Biochemist: The target is a phage-like protein from Lysinibacillus: MPQYKKDDHIINATEKAYEVLYASRGYVPTTEESEYIELYGLSYEELDALQNEMLKKFLDQEEIEYKSRATKKELIALILGDEGVMDGTNGTENTHSNESK

The starting antibody Fv is: VH: EVKLQQSGAELVKPGASVKLSCTASGFTFTILFSHWVKQRPGQGLEWIGRILIRKGIAKYDPKFQGKATITVDMYSNIAYLRLTSLTSEDTAVYYCGREELRNHTFLWGAGTTVTVSS VL: DIELTQSPSSVPVTLGESVSISCRSSTSLQRIDGKTRLYWFLQRPGQSPQLLIYYATNRASGVSDRFSGSGSGTDFTLRISRVEAGDFGVYYCLQRSHRPYTFGSGTKLEIK

Structural biologist: All structures and mutation effects here are inferred from computational predictions, not measured.

Biochemist: Numbering each chain sequentially, what does VH L101->V do?

Structural biologist: It is predicted to be tolerated. In CDR-H3, leucine rests against target Y40 and G41. The shorter valine keeps only Y40, while VL R37 gains a hydrogen bond to that tyrosine's backbone. A smaller hydrophobic group seems sufficient, but the starting design remains the template.

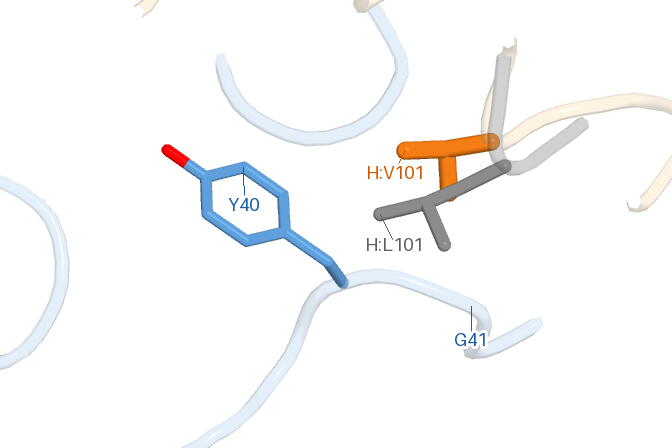
VH L101->V beside target Y40 and G41, with the old side chain gray, the new one orange and target residues blue. Here and below, any dashes link polar atoms that lie close in one sampled model; the description keeps to bonds found in a majority of the models.

Biochemist: What about VH R102->Y with VL Y55->L?

Structural biologist: Predicted affinity hardly changes, so neither is kept. VH R102 only grazes target D82 and V85. In a shifted pose, its replacement hydrogen-bonds to the backbone of target G41 and L42 and lies against G41 and L80. VL 55 loses a faint contact with target G41. The added contacts bring no evident net benefit.

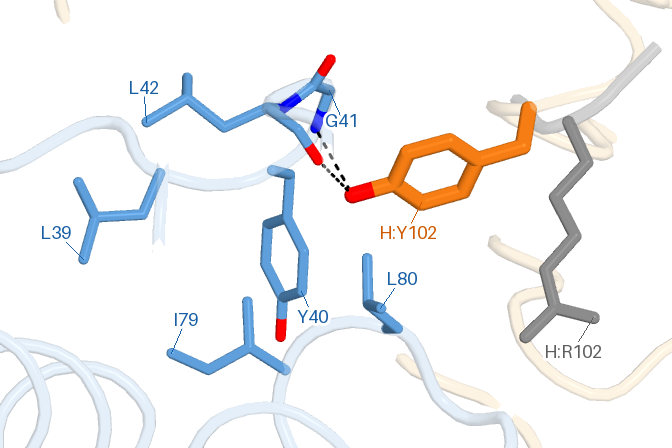
VH R102->Y with target G41, L42 and L80.

Biochemist: And VH K59->R, in CDR-H2?

Structural biologist: That is expected to reduce affinity. The lysine hydrogen-bonds to the backbone of target Q61, leans on E62 and forms a salt bridge with E63. Arginine preserves the charge, so its bulkier tip may be the difficulty, but the mutant cannot be placed reliably enough to tell.

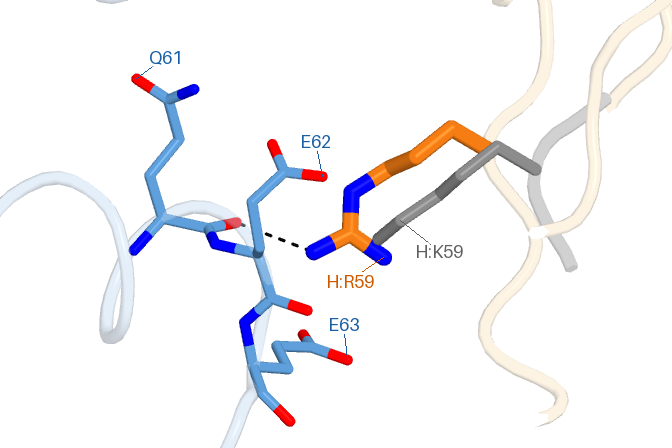
VH K59->R with target Q61, E62 and E63.

Biochemist: How does VL R31->Q fare?

Structural biologist: It comes out ahead in the prediction and becomes the template. Both residues hydrogen-bond from CDR-L1 to the backbone of target Y36. The pose shifts, however, and neighbouring VL I32 now meets target M54, a hydrophobic pairing that may explain the gain.

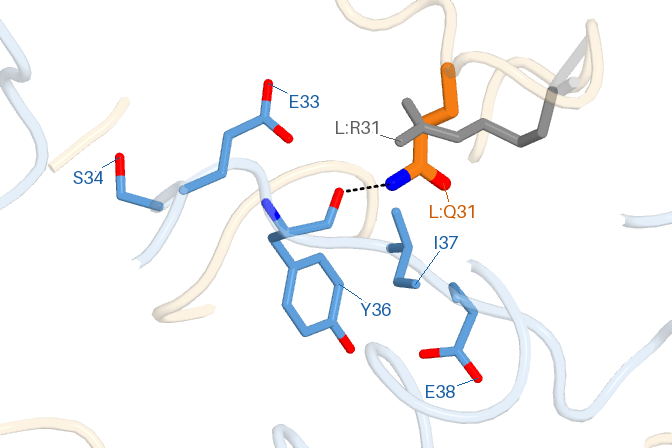
VL R31->Q with target Y36, I37 and E38.

Biochemist: What happens with VH R54->G and VH K55->R together?

Structural biologist: The modelled interaction gets weaker. In CDR-H2, R54 hydrogen-bonds to the backbone of target L78 and I79 and lies against G81, all of which glycine gives up. VH 55 trades a salt bridge with target E83 for a backbone bond to L78. As the pose shifts, VH I31 and I57 gain hydrophobic contacts and VL Q31 loses its bond. Losing VH R54 is a plausible cause, though the pair does not isolate it.

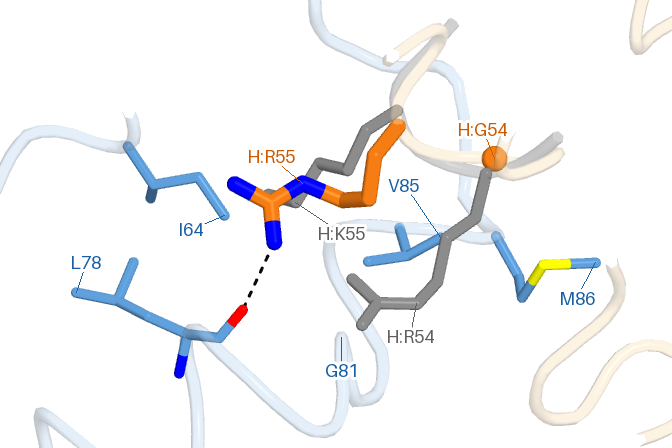
VH R54->G and K55->R with target I64, L78 and G81.

Biochemist: What does VH K59->N do?

Structural biologist: Predicted affinity decreases. Short, neutral asparagine loses the lysine's contacts with target Q61, E62 and E63, and a new salt bridge between VH R50 and target E38 apparently does not compensate. Since arginine also fell behind, this site seems to suit lysine's combination of reach, charge and shape.

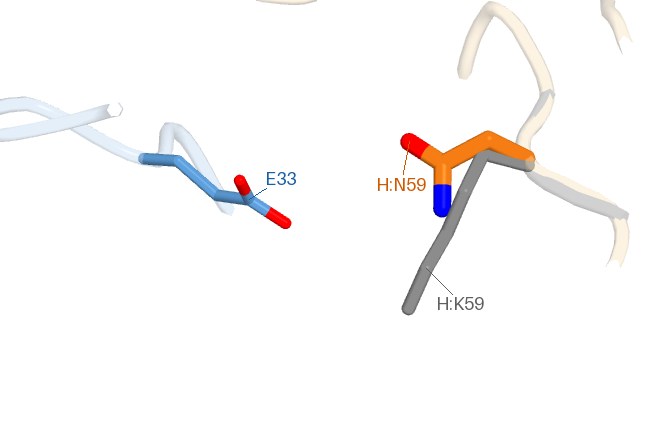
VH K59->N with target E33.

Biochemist: And VH F33->G, in CDR-H1?

Structural biologist: It is predicted to be severely damaging. The phenylalanine ring sits against target Y40, and glycine has no side chain to replace it. Lost aromatic packing or a looser loop could be responsible, but the mutant's pose is too uncertain to say.

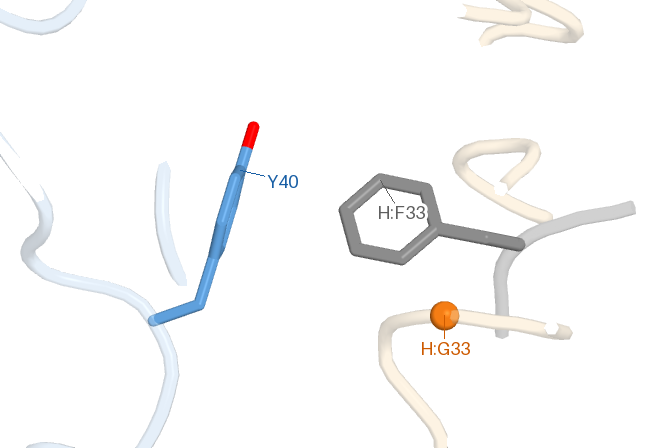
VH F33->G with target Y40.

Biochemist: How about VH R54->Q?

Structural biologist: This mutant comes out behind in the prediction. Glutamine keeps none of arginine's hold on target L78, I79 and G81. The binder shifts, gaining CDR-H1 contacts with target Y40, L80 and V85, while VH K59 stops packing against target E62. Target L78 and I79 lie near a helix end, where exposed carbonyls probably favor a long, positive hydrogen-bond donor.

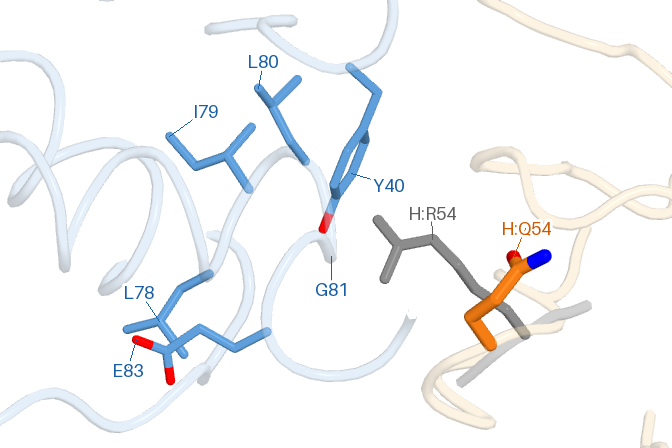
VH R54->Q with target L78, I79 and G81.

Biochemist: Suppose VH F33->M is paired with VH R54->K?

Structural biologist: The pair is expected to reduce affinity. Methionine only brushes target E38 and Y40, while lysine skims G81 without arginine's backbone bonds. The shifted pose adds packing elsewhere but breaks the salt bridge from VH K55 to target E83. Preserving hydrophobicity and charge seems insufficient, though either mutation could be responsible.

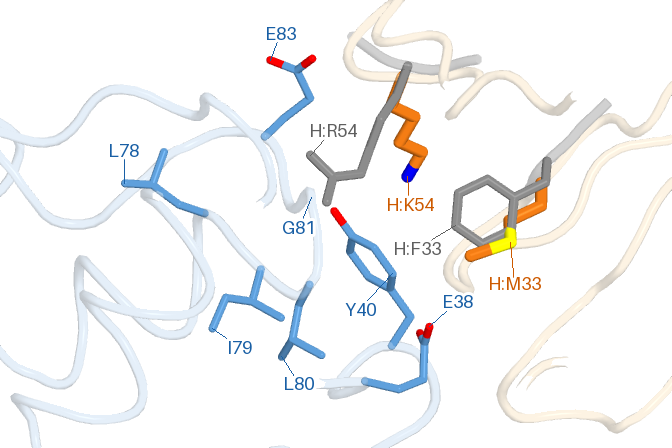
VH F33->M and R54->K with target Y40, L78, I79 and G81.

Biochemist: What does VL R37->E do?

Structural biologist: It is predicted to be damaging. Arginine lies along target E38 and hydrogen-bonds to its backbone, whereas glutamate makes no lasting contact. Backbone bonds to target I79 and Y36 also disappear, despite some new contacts elsewhere. Placing a negative charge near target E38 may cause repulsion.

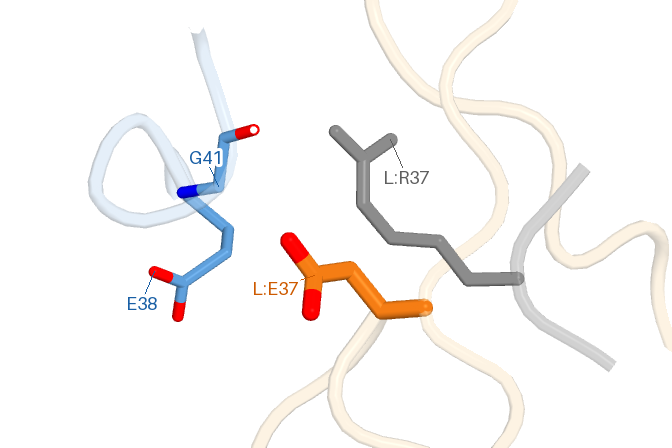
VL R37->E with target E38 and G41.

Biochemist: And VL I32->P with VL R96->I?

Structural biologist: The modelled interaction weakens. VL I32 nestles against target I37 and M54, but proline scarcely reaches M54. VL 96 stays at the margin of target Y36 and E38 either way. Elsewhere, packing on target L80 and L42 appears and VL Q31 loses its bond. I suspect the lost hydrophobic contact at VL 32, without excluding the other mutation.

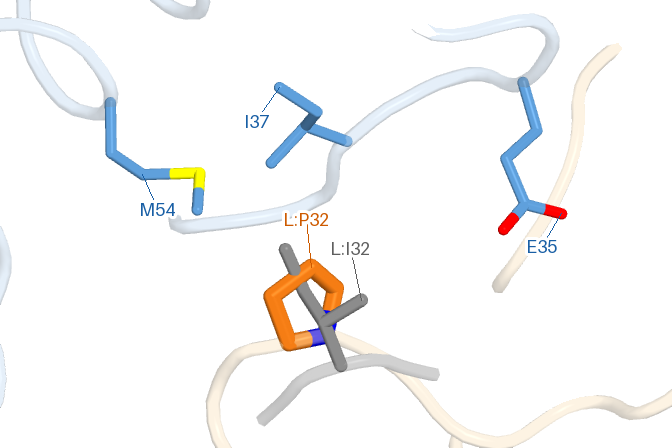
VL I32->P with target I37 and M54.

Biochemist: What about VL R99->Y, in CDR-L3?

Structural biologist: Predicted affinity stays about level, and the template keeps arginine. Both side chains rest against target Y36, so a ring can apparently supply similar packing.

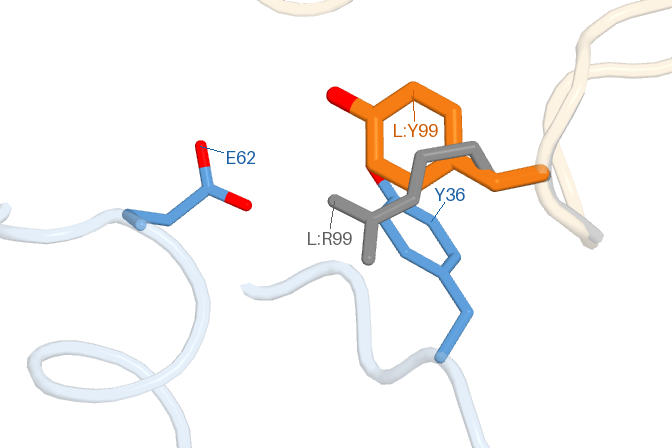
VL R99->Y with target Y36 and E62.

Biochemist: And VH I31->V?

Structural biologist: It is predicted to be tolerated, with no gain to carry forward. Neither residue touches the target consistently, so trimming a methyl group probably matters little.

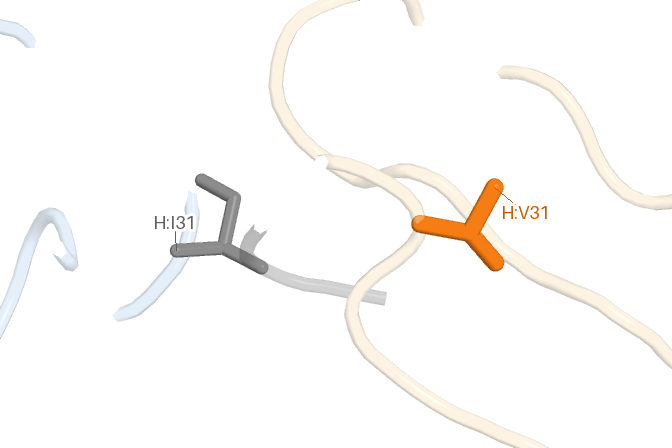
VH I31->V, with no target residue close enough to draw.

Biochemist: How does VH L101->F fare?

Structural biologist: It falls behind in the prediction. The template's leucine contacts target Y40, and phenylalanine reaches G41 too, but the pose shifts and VL Q31 loses its bond to target Y36. Given that valine was tolerated, the ring may be too bulky here.

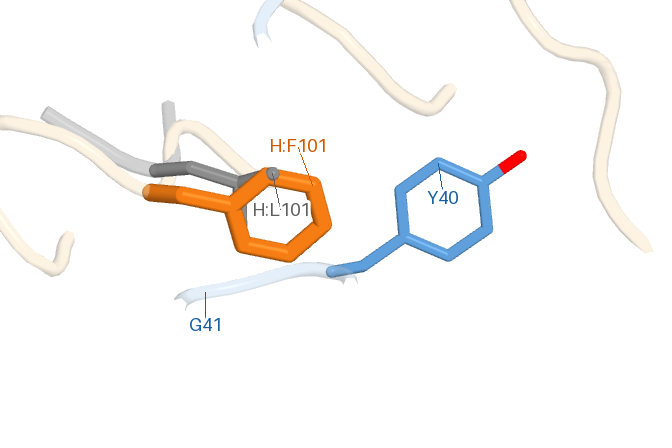
VH L101->F with target Y40 and G41.

Biochemist: What comes of VH I31->F with VH R102->Q?

Structural biologist: Predicted affinity increases, and both enter the template. VH 31 still has no stable contact. At VH 102, an arginine that grazed target L80 becomes a glutamine that lies against G41 and hydrogen-bonds to the L42 backbone. A neutral amide may suit that loop, although neither mutation can be credited alone. VL Q31 loses its bond to target Y36 here too, suggesting that bond is dispensable.

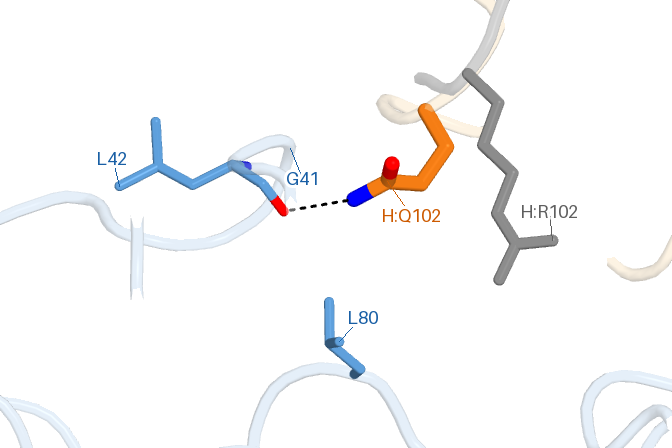
VH R102->Q with target G41, L42 and L80.

Biochemist: And VH L52->I with VH L101->N?

Structural biologist: The modelled interaction gets much weaker. VH 52 touches target Y40 either way, but asparagine at VH 101 abandons that ring and keeps only G41. The pose shifts, costing VH R54 and K59 their backbone bonds to target L78, I79 and Q61, despite new polar contacts with G81 and E38. A polar residue may disrupt the hydrophobic cluster around target Y40, though isoleucine's different branching could contribute.

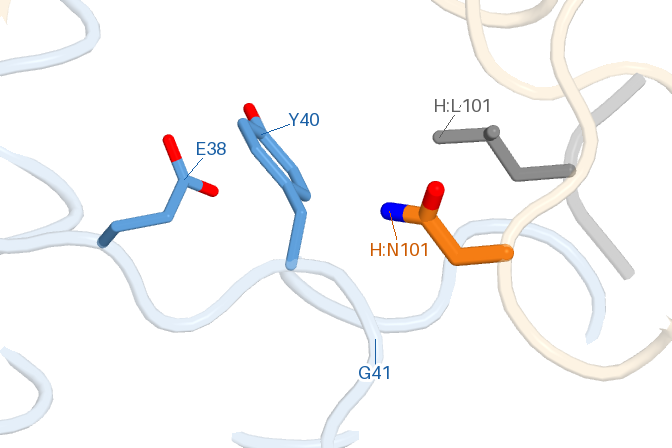
VH L101->N with target E38, Y40 and G41.

Biochemist: What about VH K55->S with VL R37->N?

Structural biologist: They come out about even in the prediction and are not kept. Serine loses the salt bridge to target E83, and asparagine only brushes E38, without arginine's backbone bond. In the shifted pose, VH Q102 loses its contacts and VH K59 its backbone bond, while VL D33 nears the like-charged target E46. New packing on target I64 and E38 may compensate, but the contacts do not really explain the tolerance.

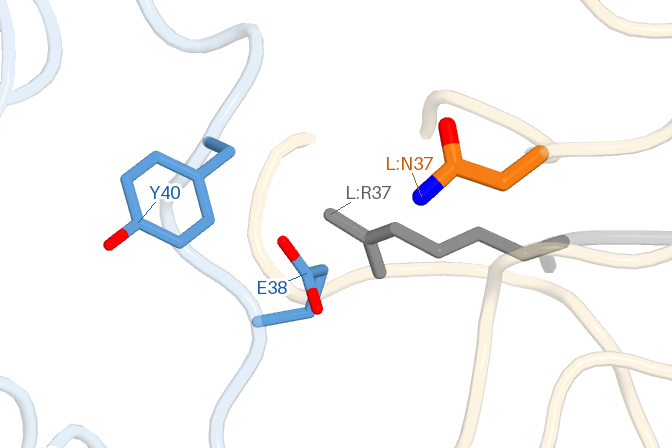
VL R37->N with target E38 and Y40.

Biochemist: What does VL D33->A do?

Structural biologist: It is expected to enhance affinity and joins the template. Aspartate only skirts target E38 and L42, whereas alanine settles against L42. VL R37 gains a backbone bond to target Y40, while VH Q102 stops packing against target G41. A methyl group probably suits the leucine better, and the change removes a negative charge from an acidic neighbourhood.

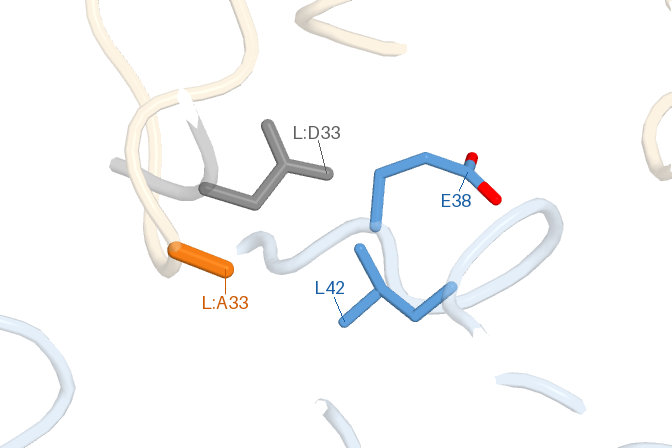
VL D33->A with target E38 and L42.

Biochemist: Which design is best overall?

Structural biologist: The one carrying VH I31->F, VH R102->Q, VL R31->Q and VL D33->A, which comes out far ahead of the start, with a confidently predicted interface: VH: EVKLQQSGAELVKPGASVKLSCTASGFTFTFLFSHWVKQRPGQGLEWIGRILIRKGIAKYDPKFQGKATITVDMYSNIAYLRLTSLTSEDTAVYYCGREELQNHTFLWGAGTTVTVSS VL: DIELTQSPSSVPVTLGESVSISCRSSTSLQQIAGKTRLYWFLQRPGQSPQLLIYYATNRASGVSDRFSGSGSGTDFTLRISRVEAGDFGVYYCLQRSHRPYTFGSGTKLEIK

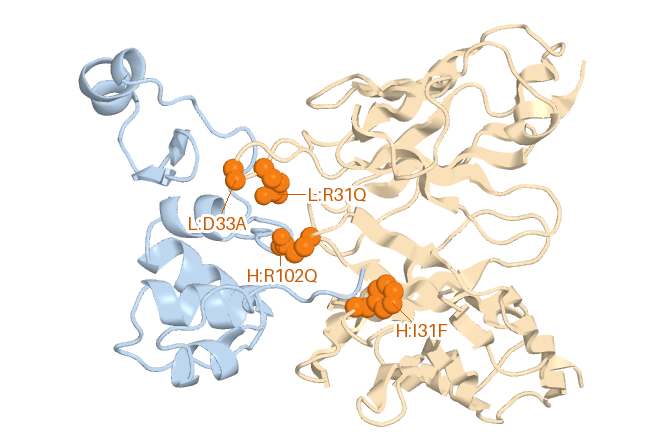
The final complex, with the target pale blue, the binder pale orange and the changed side chains as orange spheres.

Biochemist: So what does this target want from a binder?

Structural biologist: The predictions favor a hydrophobic cradle for target Y40, made of VH L32, F33, L52 and L101, with an aromatic ring at VH 33 and a modest aliphatic side chain at VH 101. They also favor arginine at VH 54 for the backbone of target L78 and I79, and lysine at VH 59 for target E63.

In CDR-L1, the preference is for glutamine at VL 31, isoleucine at VL 32 against target L39 and M54, and alanine at VL 33 against target L42. Positive residues meet the surrounding acids: VH R50 and VL R99 pair with target E62, and VL K35 with target E46. VL R37 and VH Q102 add backbone bonds, though these, like the charge at VL 99, appear negotiable.

The predictions argue against stripping the ring from VH 33, replacing VH R54 or K59 even conservatively, putting a bulky or possibly a polar residue at VH 101, and placing acidic side chains near target E38.